A tyrosine sits in an exposed loop of our target, the Veg protein from Bacillota, with a proline and an isoleucine following it and charged residues on the strands nearby. We approach this surface with an antibody Fv. Every structure and binding change we discuss is a computational prediction rather than an experimental observation.

Here is the target: MEKNRTLASIKRDLEGHVGEKVTLRANGGRKKILVNNGVLEGVYPSIFVVRLESDTQRTVTYSYSDVLTKTVQLYFAG

And here is the starting antibody: VH: EVKLEESGGGLVQPGGSMKLSCVASGITFSKSWMSWVRQSPEKGLEWVAEIKSKATDYATHYAASVKGRFTISRDDSKSSVYLQMNNLRPEDTGIYYCTTPRPGGGELAYWGQGTSLTVSS VL: DIVLTQSPASLAVSLGQRATISCRASESFGPRSSQLMNWFQQRPGQPPKLLIYALSRLESGVPARFSGSGSGTDFSLNIHPMEEDDTAMYFCQQILQLPYTFGGGTKLEIK

Modelled complex:
Amino acid sequence: MEKNRTLASIKRDLEGHVGEKVTLRANGGRKKILVNNGVLEGVYPSIFVVRLESDTQRTVTYSYSDVLTKTVQLYFAG
Amino acid sequence: EVKLEESGGGLVQPGGSMKLSCVASGITFSKSWMSWVRQSPEKGLEWVAEIKSKATDYATHYAASVKGRFTISRDDSKSSVYLQMNNLRPEDTGIYYCTTPRPGGGELAYWGQGTSLTVSS
Amino acid sequence: DIVLTQSPASLAVSLGQRATISCRASESFGPRSSQLMNWFQQRPGQPPKLLIYALSRLESGVPARFSGSGSGTDFSLNIHPMEEDDTAMYFCQQILQLPYTFGGGTKLEIK
């Protein structure tokens, strides 16, 4: 129950930021940190999509559990 | 209730120009991303262009078939999006729809009724 | 560009039977990206209407006899049971990458 509420709260929080610029900090494994700037383009039932600033034809897709486990962290300029 | 109303279509000769307009109501227009999609019997549905909001510096994207000839723009004070079409070709003939996604998603939930463009000599 | 190939181009189905429309993508969707497939219905003289979004979620007001599924390159729309009101054109659409593209459409009618 608490894990579902936590995933739901992450999704709800992200829904409020659709259309905003975001910085992604992702663990690439083996102590590799990847930092990307982009726009939170859409929030869907199981995933969200960020359009990359460095290549606006490209998007990256993450699950809400990726946020929960801090596999990816999102920073909004607010 | 969301409403999108296109206008400005008509008959034009090859090489000519036309400007389409779309007026929106029932959405927070200044935060909405706006798109044009066209439809013809030969090519079906074809995404044409999009324009983002102020939060992303009004960034624009175009289908390759129209890039350099078409310009999408918006006027948030009039809740309007525009498509300036130059150097028109017969293959640009079709019905042009104004569209916008549902808030929070990328799916095109809202469509206008369309405005017809015919490019013919 | 991602090309979506719909089959069949035209389909006639008896009332009460199952209609299945296929959409094949020229590039594979990743396991998490299958939700970036939508379906539209278009009746004569009307604009396209969002039918299914996020792969399998029904748009508000769409009856439960519609369903969407798929992964990788293979996606499908099912209608069961077929009703008279379902006579229309159907289009798949990907929003995985720009340019967003549509399938060529499938005309569905009563046999």

HC and LC mark the heavy and light chains, each numbered sequentially; residues without either label belong to the target. Our tyrosine is Y44, initially flanked by LC L36 and LC I95, while HC K52 pairs with E41 and LC R32 with D66. Each step tests a mutation on the best design so far, the template.

## Step 1: HC G106→T

HC G106→T, in CDR-H3, is predicted to be neutral. Threonine keeps glycine's backbone hydrogen bond to Y44, adds a side-chain bond to it and rests against E41. There seems to be room here, but filling it earns nothing, and glycine stays.

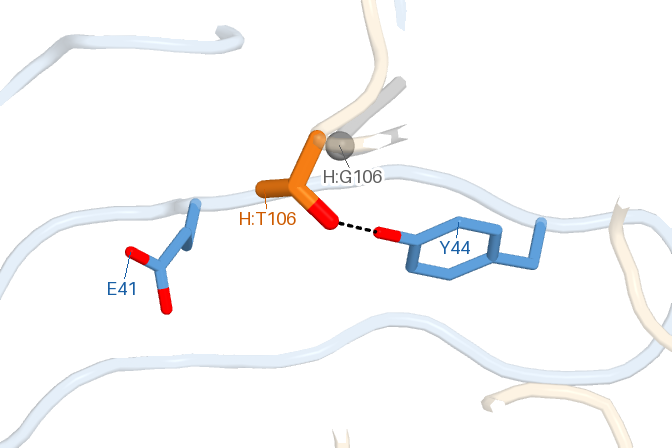
HC G106→T beside target E41 and Y44, with the old side chain gray, the new one orange and target residues blue. These views use one predicted model apiece and draw its polar contacts as dashes; the text goes by what most predictions agree on, which may be fewer bonds.

## Step 2: LC L96→M

In CDR-L3, LC L96→M is expected to leave binding essentially unchanged. Both residues hydrogen-bond to T59 through their backbone, which may be why the side chain matters little. We keep leucine.

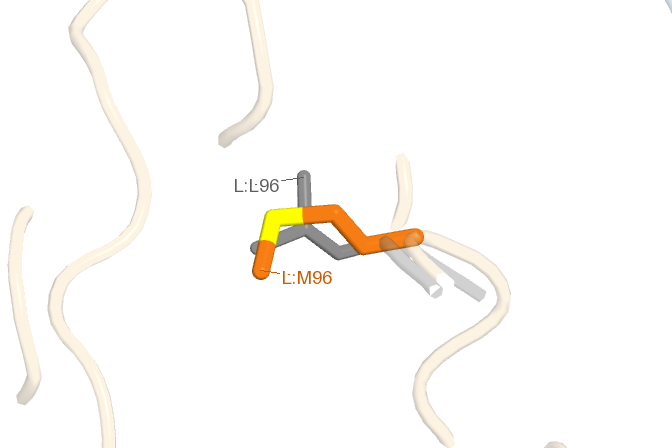
LC L96→M, with no target residue near enough to draw.

## Step 3: LC L98→A

Further along that loop, LC L98→A is predicted to be neutral. Leucine lies against R51, whereas alanine only grazes R51 and Q57. That packing appears dispensable, and the template is unchanged.

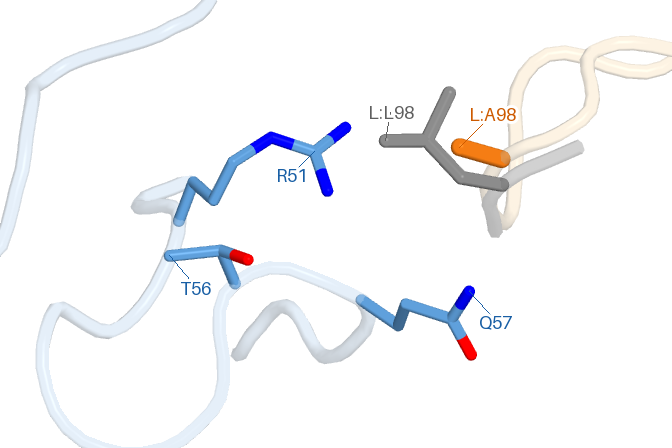
LC L98→A with target R51, T56 and Q57.

## Step 4: HC A55→D

HC A55→D, in CDR-H2, is predicted to weaken binding. Alanine just brushes G19 and K21; with aspartate, the model cannot place the antibody reliably. A larger, charged group may fit poorly here despite the nearby lysine, so alanine remains.

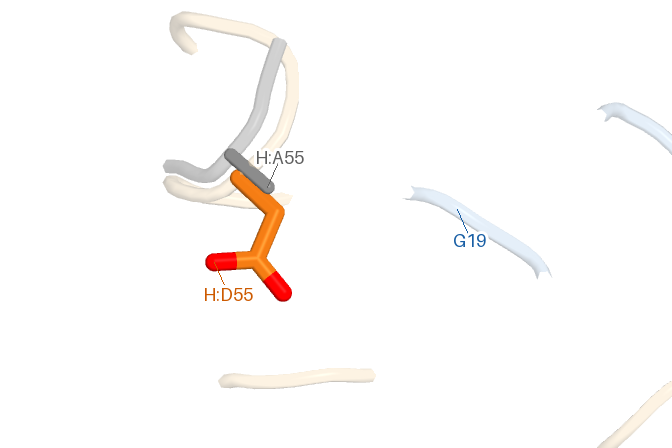
HC A55→D near target G19.

## Step 5: HC K52→R

With HC K52→R, also in CDR-H2, we expect a stronger binder. Like lysine, arginine forms a salt bridge with E41 while sitting near the positive R51. Around it, HC W33 trades V39 and E41 for V18, and HC E50 is no longer close to E41. Relief of that repulsion between acids may contribute. This becomes the template.

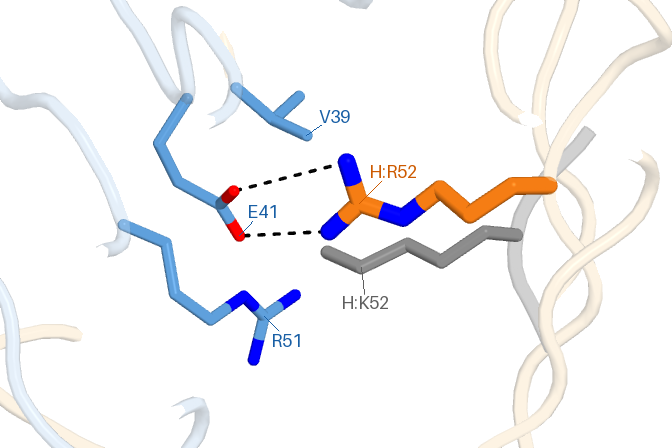
HC K52→R with target V39, E41 and R51.

## Step 6: HC G106→P

HC G106→P is predicted to make little difference. In this template glycine only skims E41, G42 and Y44, while proline presses on E41. HC G104 regains a backbone bond with V43 and HC W33 returns to V39 and E41, but LC Q35 loses contacts with P45 and S46. These changes may cancel, and we keep glycine.

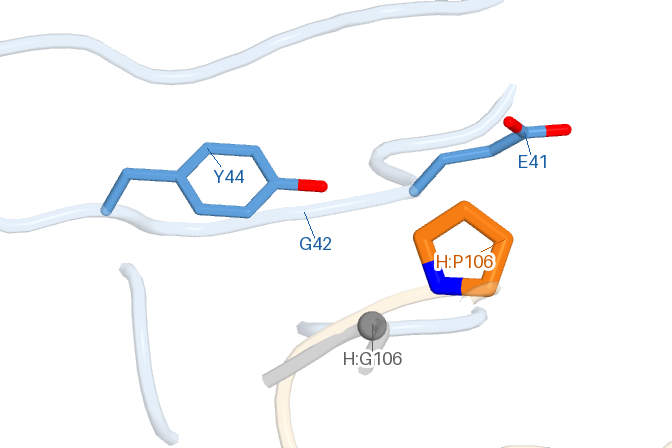
HC G106→P with target E41, G42 and Y44.

## Step 7: LC Q35→R

LC Q35→R, in CDR-L1, is predicted to strengthen binding. Glutamine lies along P45, S46 and I47, hydrogen-bonding to S46; arginine retains only the I47 contact. The antibody also shifts: HC R52 gives up its E41 salt bridge to bond with Q57, HC H61 settles against Q57, and HC W33 moves onto V39. The gain plausibly comes from this new seating, and we carry the mutation forward.

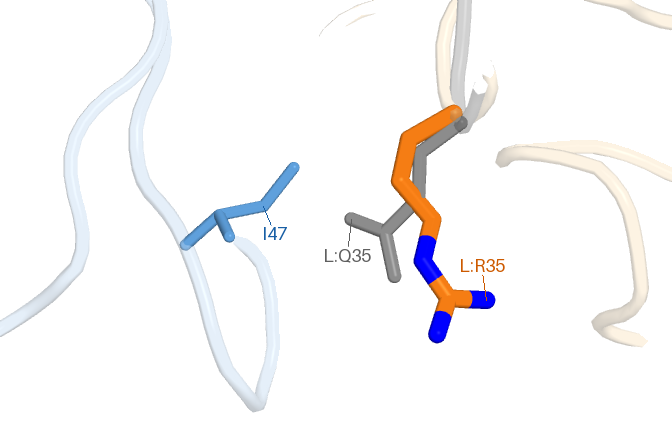
LC Q35→R beside target I47, with the old binder laid onto the new pose.

## Step 8: HC G106→E

HC G106→E is predicted to be strongly deleterious. Glycine's backbone bonds to Y44 in the template, but the variant has no dependable pose. Since threonine and proline both reach E41 from here, repulsion between the glutamates is a likely cause. We discard it.

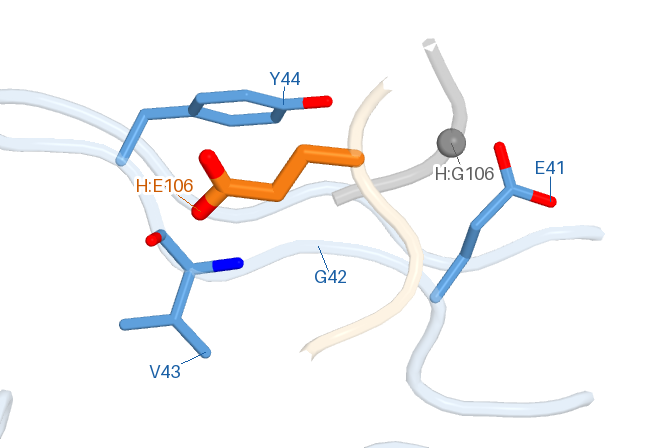
HC G106→E laid onto the earlier design's pose, with target E41, G42, V43 and Y44.

## Step 9: HC P101→K

HC P101→K, in CDR-H3, is predicted to be beneficial. Proline has no lasting contact with the target, whereas lysine makes a salt bridge with E41. Giving that acid a partner again apparently outweighs both the nearness of R51 and the loss of LC Y100's hydrogen bond to R51. Lysine joins the template.

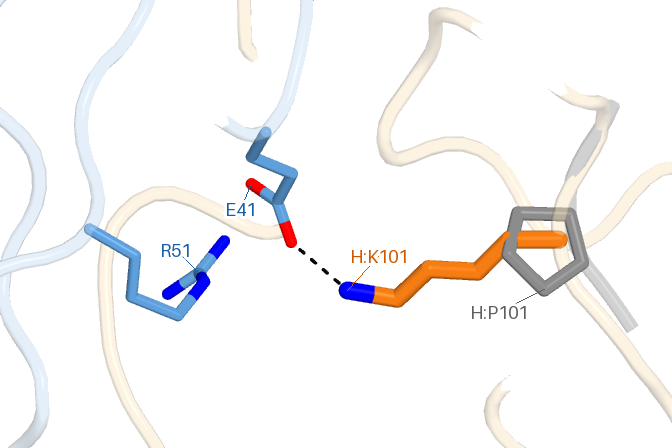
HC P101→K with target E41 and R51.

## Step 10: LC L36→G

For LC L36→G, in CDR-L1, the prediction is no real change in binding. Leucine's packing against V49 and T59 disappears. Meanwhile LC R32 swaps packing on T61 for a bond to its backbone and contact with Y62, perhaps compensating. Leucine stays.

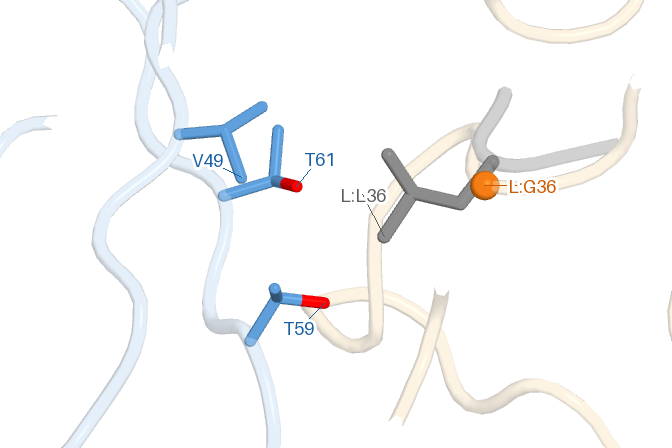
LC L36→G with target V49, T59 and T61.

## Step 11: LC L96→D

LC L96→D is predicted to be neutral. Aspartate gives up leucine's packing on R58 but keeps the backbone pairing with T59, bonding also through its side chain to T59 and through its backbone to R51. LC R32 gains contacts, while LC R35 leaves I47 and LC Q97 loses its bond to R58. The exchange looks even, and the template stands.

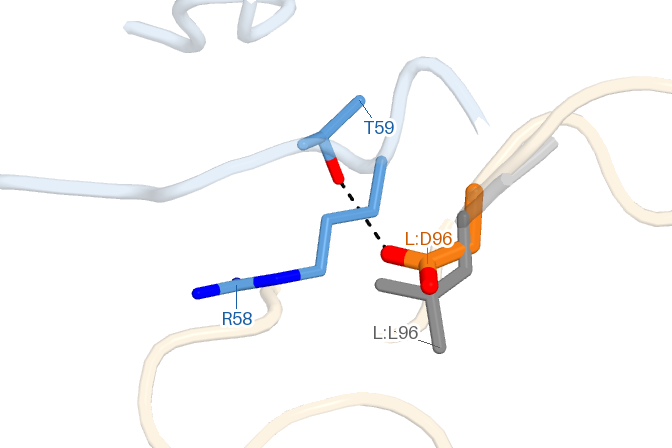
LC L96→D with target R58 and T59.

## Step 12: HC D57→S

In CDR-H2, HC D57→S is expected to bind about as well as the template. The salt bridge with K21 becomes a hydrogen bond, suggesting that a polar partner suffices for this lysine. We retain aspartate.

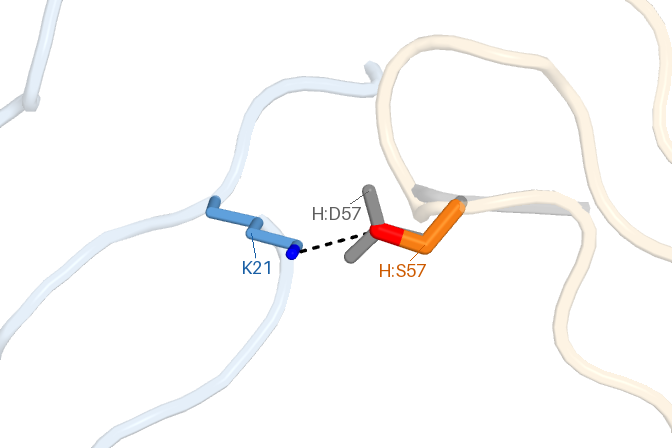
HC D57→S with target K21.

## Step 13: HC T56→E

Next door, HC T56→E is expected to be a much weaker binder. Threonine sits against V39, and with glutamate no convincing complex emerges. A long, charged side chain probably suits the hydrophobic valine poorly, and nearby E20 may repel it. Threonine stays.

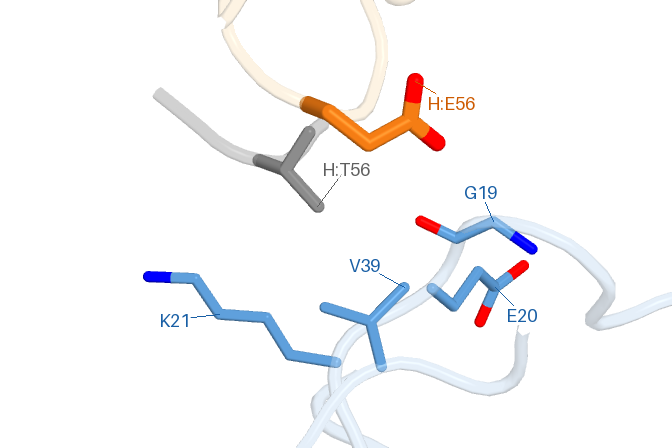
HC T56→E with target G19, E20, K21 and V39.

## Step 14: HC E107→W

HC E107→W, in CDR-H3, is predicted to weaken binding sharply. Glutamate hydrogen-bonds to Y44; tryptophan packs against it instead, and HC G104 loses its backbone bond with V43. The bulky ring may push the loop out of place, so we keep glutamate.

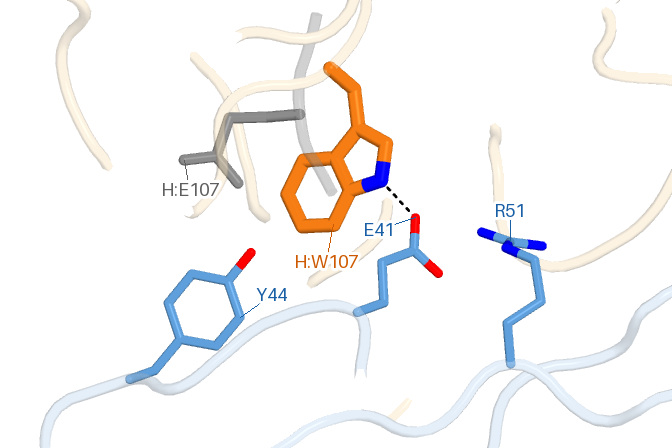
HC E107→W with target E41, Y44 and R51.

## Step 15: HC G106→D

HC G106→D is predicted to be highly deleterious. Where glycine bonds to Y44, aspartate leaves the model without a trustworthy pose. Both acids fare badly here, while threonine and proline are tolerated in earlier templates, pointing to negative charge near E41 as the problem. Glycine remains.

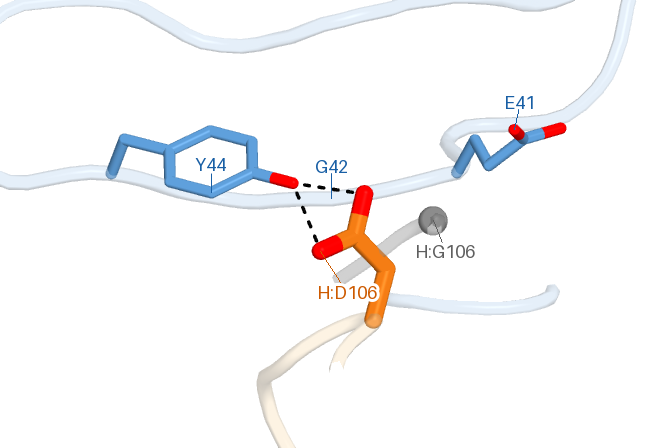
HC G106→D with target E41, G42 and Y44.

## Step 16: HC R52→P

With HC R52→P we expect a far weaker binder. Arginine bonds to Q57, although it sits near R51; proline holds no steady contact. The lost bond, and possibly a distorted CDR-H2 backbone, seem to cost much more than removing the repulsion saves. Arginine stays.

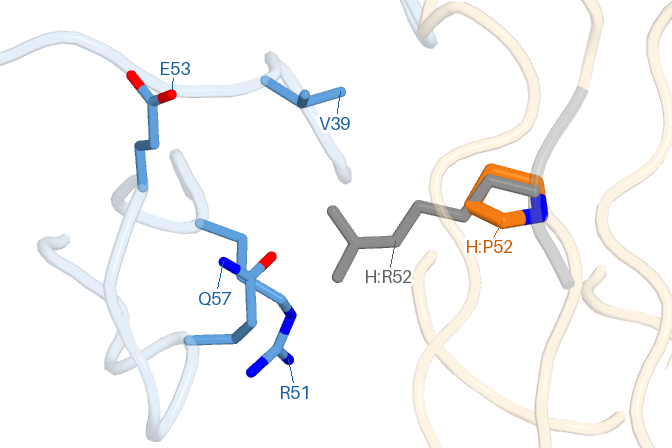
HC R52→P with target V39, R51, E53 and Q57.

## Step 17: LC L96→N

LC L96→N is predicted to be neutral. Asparagine preserves the backbone bonds with T59 but not the packing on R58. LC R32 gains Y62, while LC E27 loses its salt bridge with R58 and LC R35 leaves I47. Again the backbone seems to be what counts here, and we keep leucine.

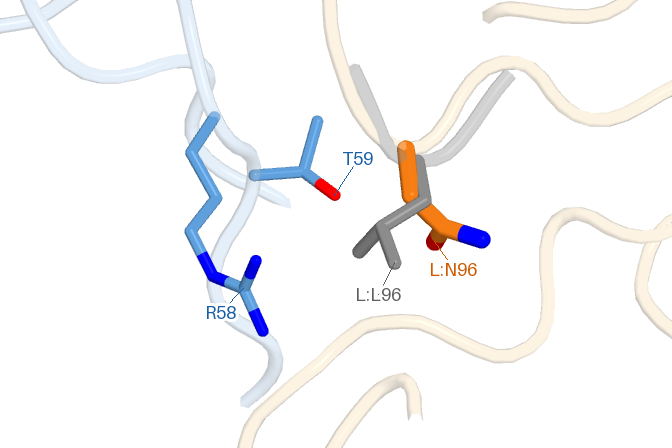
LC L96→N with target R58 and T59.

## What the target wants

The best design carries HC K52→R/P101→K and LC Q35→R. It has a confidently modelled interface and is expected to be a much stronger binder than the start.

Its sequence is: VH: EVKLEESGGGLVQPGGSMKLSCVASGITFSKSWMSWVRQSPEKGLEWVAEIRSKATDYATHYAASVKGRFTISRDDSKSSVYLQMNNLRPEDTGIYYCTTKRPGGGELAYWGQGTSLTVSS VL: DIVLTQSPASLAVSLGQRATISCRASESFGPRSSRLMNWFQQRPGQPPKLLIYALSRLESGVPARFSGSGSGTDFSLNIHPMEEDDTAMYFCQQILQLPYTFGGGTKLEIK

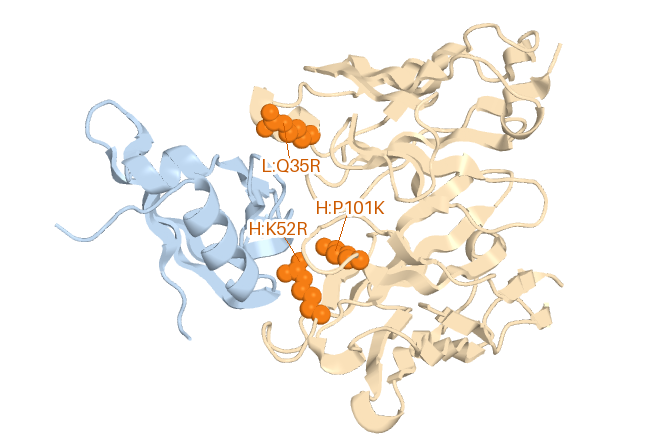
The whole final complex, target pale blue and binder pale orange, with side chains changed from the start as orange spheres.

The predictions favor a lysine at HC 101 to pair with E41, an arginine at HC 52 reaching Q57, and an arginine at LC 35 against I47. Around Y44, they favor a CDR-H3 that keeps its hydrogen bonds: HC G104 to V43, and HC G106 and HC E107 to the tyrosine itself. V39 is covered by HC W33 and the compact, uncharged HC T56.

LC 96 supplies backbone bonds to T59 and accepts varied side chains. HC 57 can be aspartate or serine, and the leucines at LC 36 and LC 98 appear dispensable individually. The salt bridges from LC R32 to D66 and LC E27 to R58 belong to the modelled interface, though neither position is mutated here.

Finally, the predictions argue against acids at HC 55, HC 56 and HC 106, tryptophan at HC 107, and proline at HC 52.